# Side-chain replacements in a nanobody against a GST N-terminal domain-containing protein

The target was the GST N-terminal domain-containing protein from *Medioppia subpectinata*.

Target sequence: MSIDLYYNKFSGPSRAALMTVRQLNIDINLKQLDLSAGEHMTPEYLAINPNHKVPTLVDGEFVLWESRAIMQYLCNRYAPDSTLYPKDPKKRALVDRSLNFDFSFLAQLSEVMVF

Starting nanobody, numbered sequentially: QVQLVESGGGLVQAGGSLRLSCAASGRTSSIAQVGWFRQAPGKEREIVGAINLVLDRIYYADSVRGRVTISRDYAQNTVYLQMNSLKPEDTAVYYCAASREAYSMRNIRPSRMDYWGQGTQVTVSS

Co-folded model of the target and the binder:
């Protein structure tokens, strides 16, 4: 059973997921989509992620998008003892706070890029 | 298009060393993984090791673990296979191959490579 991560090397959310894969030493298939060539808009990819965004994790029949959810899943599923996402409630809360901070930053960038 | 050219093969005595080079040219920014494969006479092409360029990870087949080292020169777009303590059973044609996807160790196989070099013969005499 193999794990696939669909990503684009220029995508901030993809890079966050890739950093987690690297840090946890997870054995995974990395499938880059060329966004400028529209590979995220093909019927094949839309069947995997109907929102046509990267990153997307495929673990057997389980499909998950949203980079932060992917990062939490990889820690919980494949590295439950990792210090990246510790089980201690107070330490975990600080990691969750950091994950939510990055989300706010990306939302602000989206507003600027609209203009 | 990516072109791969191997070099460094030859005849060596058992216990000796060789360094193979795989020079890449063309649209090399699309490459996510480079693998070294070998094919002995009458046998299937098999993985020797690979470098995942996205994660900067190196994998070695169990049959060669501890005797080979993969490295890269970013400036020259070249991947190396250093082979030490060579045995007659290492005699084979050695190929470098590249893929646009970076596969897990379990999924690296010849059918998944997008580009191949021409191969270089390594012969280990007893």
């Amino acid at each position: 059973m193999s794990i696939d991560l669909y990503y684009n090397k220029f995508s901030g959310p993809s890079r966050a997921a890739l950093m987690t894969v690297r840090q946890l030493n997870i054995d995974i298939n990395l499938k880059q989509l060329d966004l400028s060539a529209g590979e995220h808009m093909t019927p094949e990819y839309l069947a995997i992620n109907p929102n046509h965004k990267v990153p997307t994790l495929v673990d057997g029949e389980f499909v998950l998008w949203e980079s932060r959810a992917i990062m939490q899943y990889l820690c919980n599923r494949y590295a439950p003892d990792s210090t990246l996402y510790p089980k201690d409630p107070k330490k975990r809360a600080l990691v969750d706070r950091s994950l939510n901070f990055d989300f706010s930053f990306l939302a602000q960038l989206s507003e600027v890029m609209v203009f | 298009q990516v072109q791969l050219v191997e070099s460094g093969g030859g005849l060596v005595q058992a216990g000796g060393s060789l360094r193979l080079s795989c020079a890449a040219s063309g649209r090399t920014s699309s490459i996510a993984q480079v693998g070294w494969f070998r094919q002995a006479p009458g046998k299937e092409r098999e993985i020797v090791g690979a470098i995942n360029l996205v994660l900067d990870r190196i994998y070695y087949a169990d049959s060669v673990r501890g005797r080979v080292t993969i490295s890269r020169d970013y400036a020259q777009n070249t991947v190396y296979l250093q082979m030490n303590s060579l045995k007659p059973e290492d005699t084979a044609v050695y190929y470098c191959a590249a893929s646009r996807e970076a596969y897990s160790m379990r999924n690296i196989r010849p059918s998944r490579m997008d580009y191949w070099g021409q191969g270089t013969q390594v012969t280990v005499s007893s």

All structures and outcomes here were computed, and none was confirmed by experiment.

## 1. Leu55→Met and Arg57→Leu

This CDR2 mutant ranked lower than the starting nanobody, which remained the baseline. Met55 kept leucine's packing against target Val21, Arg22 and Leu30, adding contact with Leu18 and a backbone hydrogen bond to Arg22. Leu57 lost arginine's hydrogen bonds to target Asn25 and nearby backbone. Methionine may have fitted less well, or leucine may have suited those polar surroundings poorly.

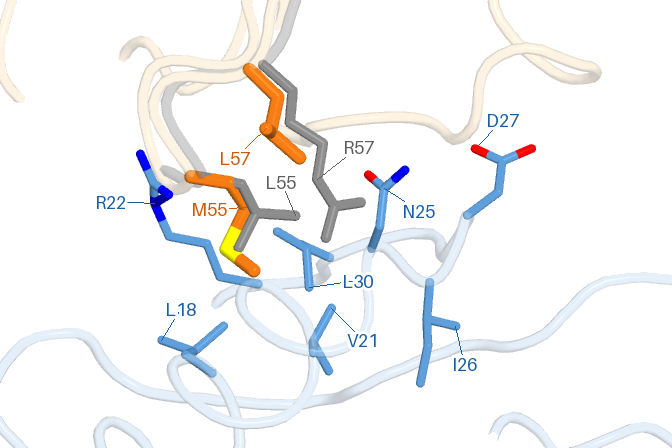
Leu55→Met and Arg57→Leu near target Val21, Arg22 and Asn25, with old side chains gray, new ones orange and target residues blue. Each close-up shows one of several predicted models, with close polar atoms joined by dashes; only those that persist from model to model count as bonds in the text.

## 2. Ser29→Asp and Ser104→Ala

Together these replacements were expected to enhance affinity, and both entered the baseline. In CDR1, Asp29 kept serine's backbone hydrogen bond to target Lys9. In CDR3, Ala104 retained the contacts with target Asp27, Ile28 and Asn29 and added a backbone-to-backbone hydrogen bond with Ile28. Binder Arg100 also gained contacts with target Gln32. Alanine may have helped the loop settle against the target, though its effect was not isolated.

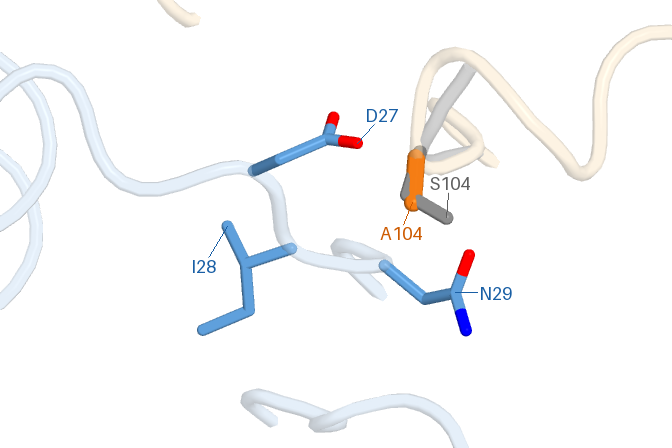
Ser104→Ala beside target Asp27, Ile28 and Asn29.

## 3. Glu101→Asp and Asn107→Asp

The mutant ranked higher and became the baseline. The shorter Asp101 still rested against target Lys31 and now hydrogen-bonded to the Gln32 backbone. Asp107 kept asparagine's bond to target Asn29 and added one to Ser2. These polar gains plausibly outweighed the loss of packing between binder Arg100 and target Gln32.

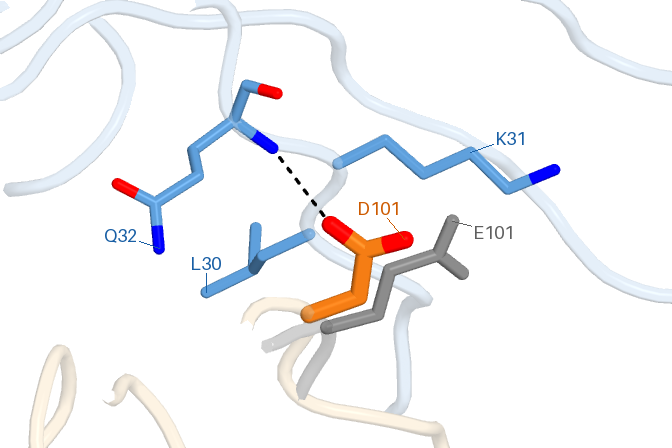
Glu101→Asp beside target Leu30, Lys31 and Gln32.

## 4. Asp101→Glu and Ala104→Val

This pair was expected to reduce affinity and was dropped. Glu101 lost the bond to the target Gln32 backbone, and Val104 lost its backbone pairing with target Ile28. Binder Arg100 and Met105 also gave up backbone hydrogen bonds, suggesting that the longer acid, the branched valine or both had shifted CDR3 out of alignment.

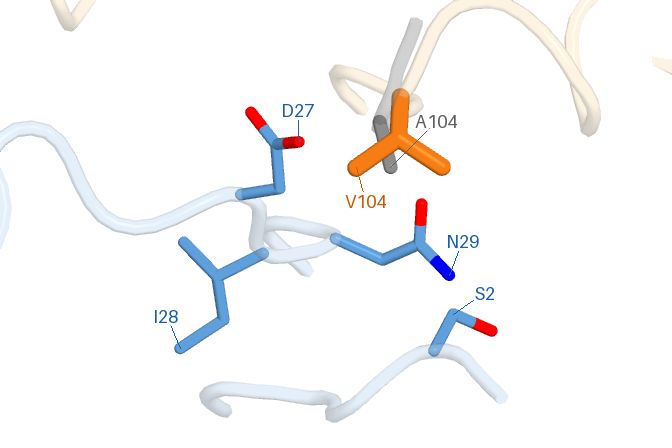
Ala104→Val near target Asp27, Ile28 and Asn29.

## 5. Arg57→Asn and Asp107→Asn

The ranking was essentially unchanged, so the baseline stood. Asn57 only grazed target Asn25, giving up arginine's hydrogen bonds, and Asn107 held target Asn29 but lost Ser2. Either those bonds mattered little, or new contacts from binder Leu55 to target Arg22 and binder Met105 to target Asp27 compensated.

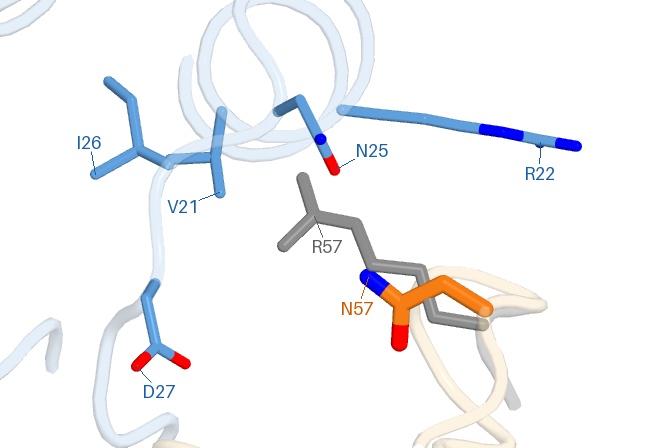
Arg57→Asn near target Val21, Asn25 and Ile26.

## 6. Leu55→Arg and Tyr103→Lys

This mutant ranked far lower and was discarded. It could not be placed reliably on the target, so its contacts were unknown. Leu55 had nestled against target Val21, Arg22 and Leu30, whereas Tyr103 had only brushed target Ile28 and Asn29. One likely problem was putting a positive charge into a largely hydrophobic patch beside another arginine.

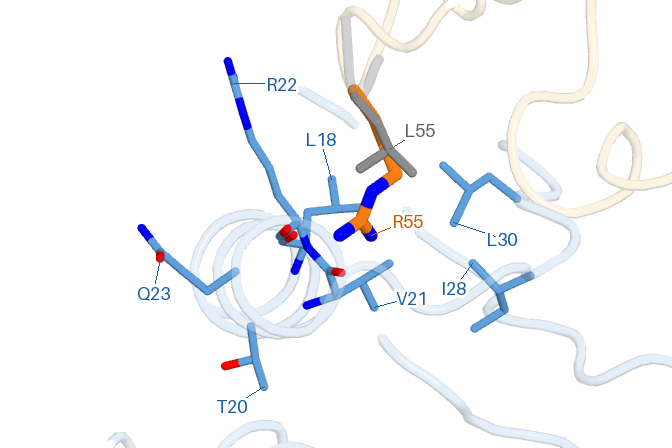
Leu55→Arg laid onto the baseline pose, near target Val21, Arg22 and Leu30.

## 7. Arg100→Phe and Asp107→His

Reduced affinity was predicted, and neither replacement was kept. Phe100 lay against target Gln32 and preserved its own backbone bond there, but could not replace arginine's salt bridge to target Glu39. His107 leaned on target Ser2 without aspartate's hydrogen bonds to Ser2 and Asn29. Ring packing was apparently a poor trade for these polar interactions.

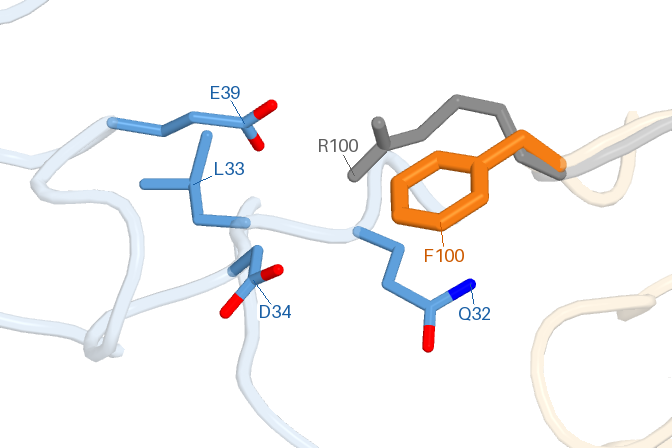
Arg100→Phe near target Gln32 and Glu39.

## 8. Ser30→Ala and Tyr103→His

The mutant ranked about level with the baseline and was not adopted. Binder position 30 bonded to target Gln32 through its backbone, which alanine could do as well as serine. His103, like tyrosine, made only glancing contact with target Ile28 and Asn29.

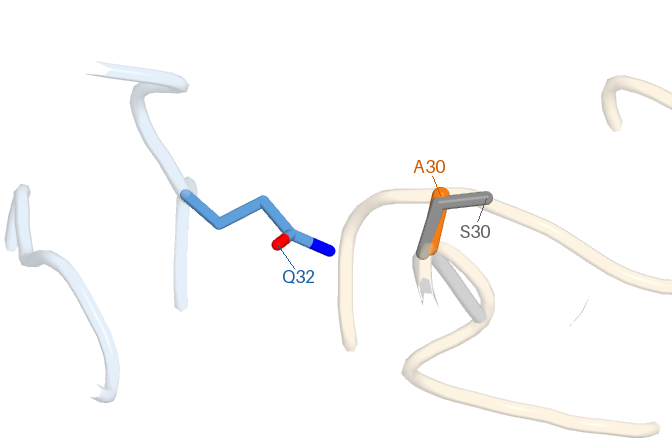
Ser30→Ala beside target Gln32.

## 9. Leu55→Val and Ala102→Leu

These replacements were expected to reduce affinity sharply and were dropped. Val55 still touched target Arg22 but no longer reached Val21 or Leu30, and binder Arg57 lost its bond to the target Val21 backbone. Leu102 preserved alanine's packing and backbone pairing with target Leu30. The contacts pointed toward valine being too short, although extra bulk at 102 could also have contributed.

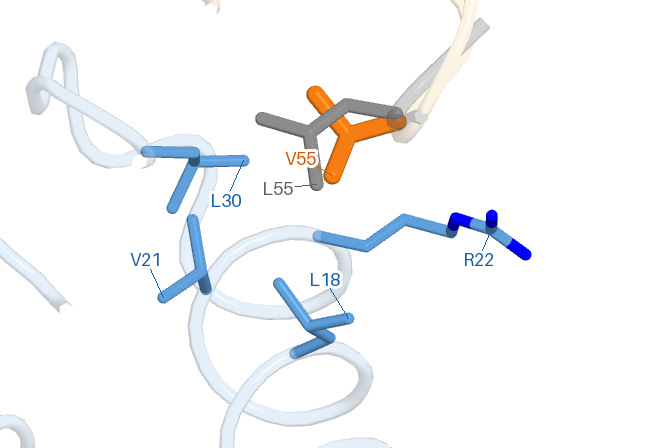
Leu55→Val near target Val21, Arg22 and Leu30.

## 10. Tyr103→Trp and Arg106→Met

Predicted affinity hardly moved, leaving the baseline in place. The larger Trp103 ring packed against target Asn29 and Lys31, while Met106 lost arginine's hydrogen bond to the target Met1 backbone and merely skimmed Ser2 and Asp27. The gain and loss may have cancelled, or both may have been minor.

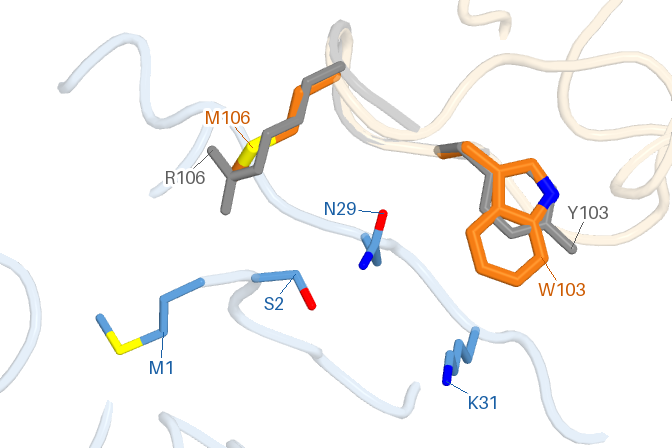
Arg106→Met and Tyr103→Trp near target Met1, Ser2, Asn29 and Lys31.

## 11. Tyr103→Gly and Met105→Ala

Trimming both side chains gave a lower ranking, and the baseline stayed. The contacts did not explain it: position 103 remained marginal, and Ala105 kept the backbone bond to target Asp27. Glycine may have made the loop more flexible and so costlier to hold in shape.

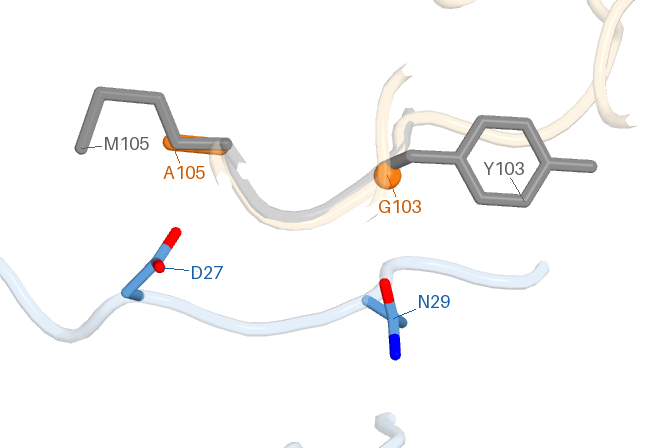
Tyr103→Gly and Met105→Ala near target Asp27 and Asn29.

## 12. Tyr103→Ser and Ala104→Met

This pair ranked far below the baseline and was set aside. No dependable binding arrangement emerged. Ala104 had sat close against target Asp27 and Ile28, where methionine might have obstructed the backbone pairing. Removing the ring at binder position 103 could also have unsettled the loop.

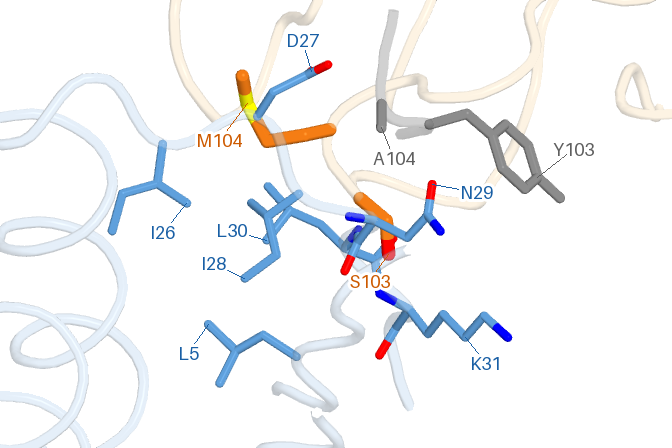
Ala104→Met and Tyr103→Ser laid onto the baseline pose, near target Asp27, Ile28 and Asn29.

## 13. Leu55→Ser and Arg100→Tyr

A large reduction in affinity was expected, so neither replacement carried forward. The modelled complex was too uncertain to read contacts from. Small, polar serine presumably could not reproduce leucine's packing against target Val21 and Leu30, and tyrosine lacked the charge to pair with target Glu39. Two separate anchors may thus have weakened at once.

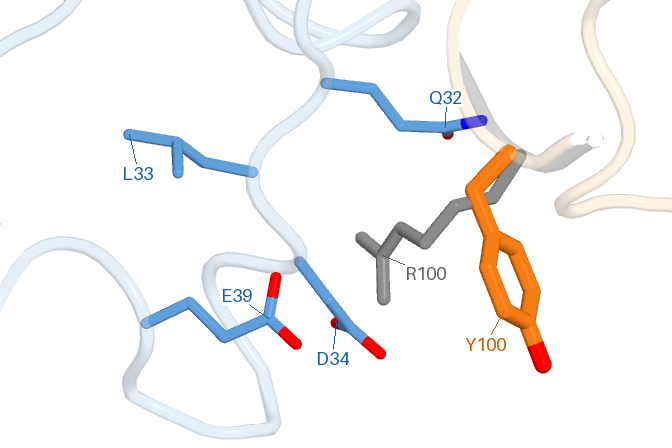
Arg100→Tyr laid onto the baseline pose, near target Gln32 and Glu39.

## 14. Arg57→Thr and Asp107→Asn

The mutant roughly tied with the baseline, which was retained. Thr57 made no lasting target contact, and Asn107 bonded to target Asn29 but not Ser2. Binder Leu55 and Met105 gained the same contacts as in mutant 5, again suggesting that arginine's bonds to target Val21, Asn25 and Ile26 were dispensable.

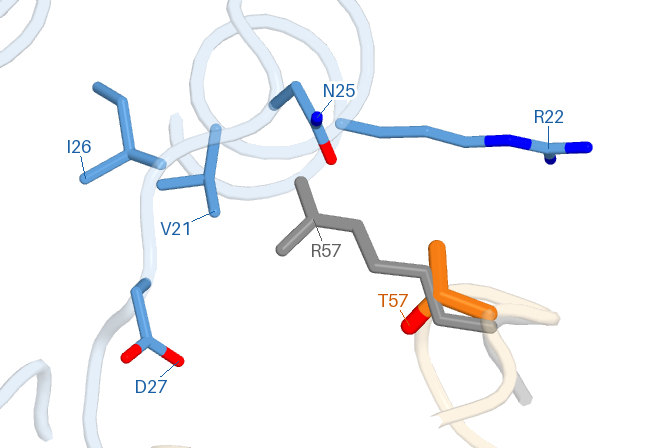
Arg57→Thr near target Val21, Asn25 and Ile26.

## 15. Arg100→Asn and Ala104→Tyr

This combination ranked lower and was not kept. Asn100 retained the backbone bond to target Gln32 but lost the Glu39 salt bridge. Tyr104 lost both packing and backbone pairing with target Ile28, and binder Met105 and Arg106 lost their hydrogen bonds too. Missing charge and excess bulk were both plausible causes.

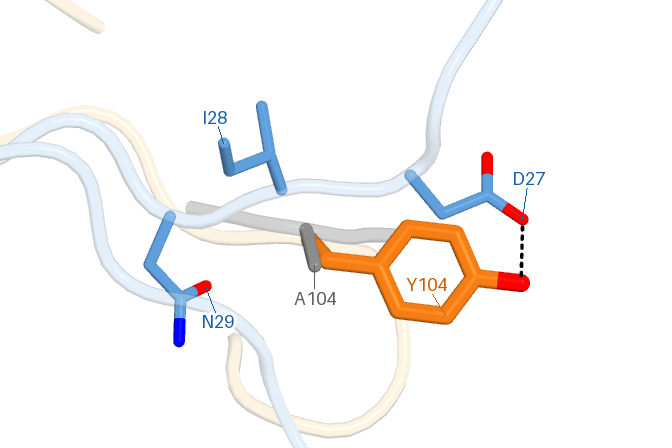
Ala104→Tyr beside target Asp27, Ile28 and Asn29.

## What the predictions favored

The best design was mutant 3, which carried Ser29→Asp, Glu101→Asp, Ser104→Ala and Asn107→Asp. It ranked far higher than the starting nanobody, and its interface was predicted with confidence.

Final sequence: QVQLVESGGGLVQAGGSLRLSCAASGRTDSIAQVGWFRQAPGKEREIVGAINLVLDRIYYADSVRGRVTISRDYAQNTVYLQMNSLKPEDTAVYYCAASRDAYAMRDIRPSRMDYWGQGTQVTVSS

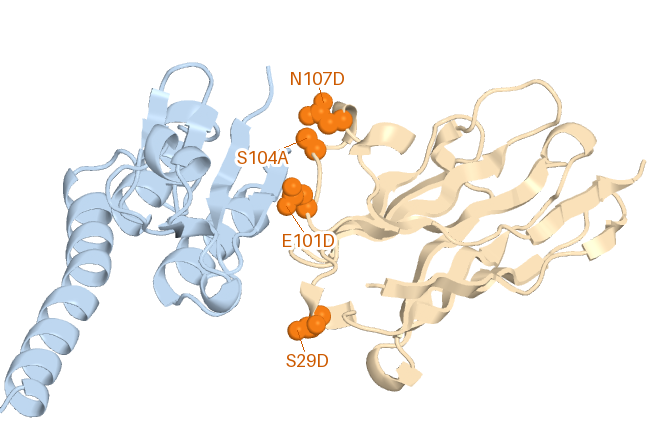
The final complex, with the target pale blue, the binder pale orange and side chains that differ from the start as orange spheres.

Because replacements came in pairs, the preferences at single positions remained inferences. The predictions favored a CDR3 lying along target Asp27 through Gln32, with binder Ala102 and Ala104 pairing backbone to backbone with target Leu30 and Ile28. Around that core, they favored a positive Arg100 for target Glu39, a short acidic Asp101 beside target Lys31, and aspartate or asparagine at 107 to bond with target Asn29. In CDR2, Val54 and Leu55 supplied hydrophobic packing around target Leu18, Val21 and Leu30, and every mutant that replaced Leu55 ranked lower.

There was room for alanine at binder position 30, smaller polar residues at 57, other aromatic rings at 103 and methionine at 106. The predictions argued against changing leucine's shape or polarity at 55, removing the positive charge at 100, stripping the ring from 103, or putting a bulky side chain at 104.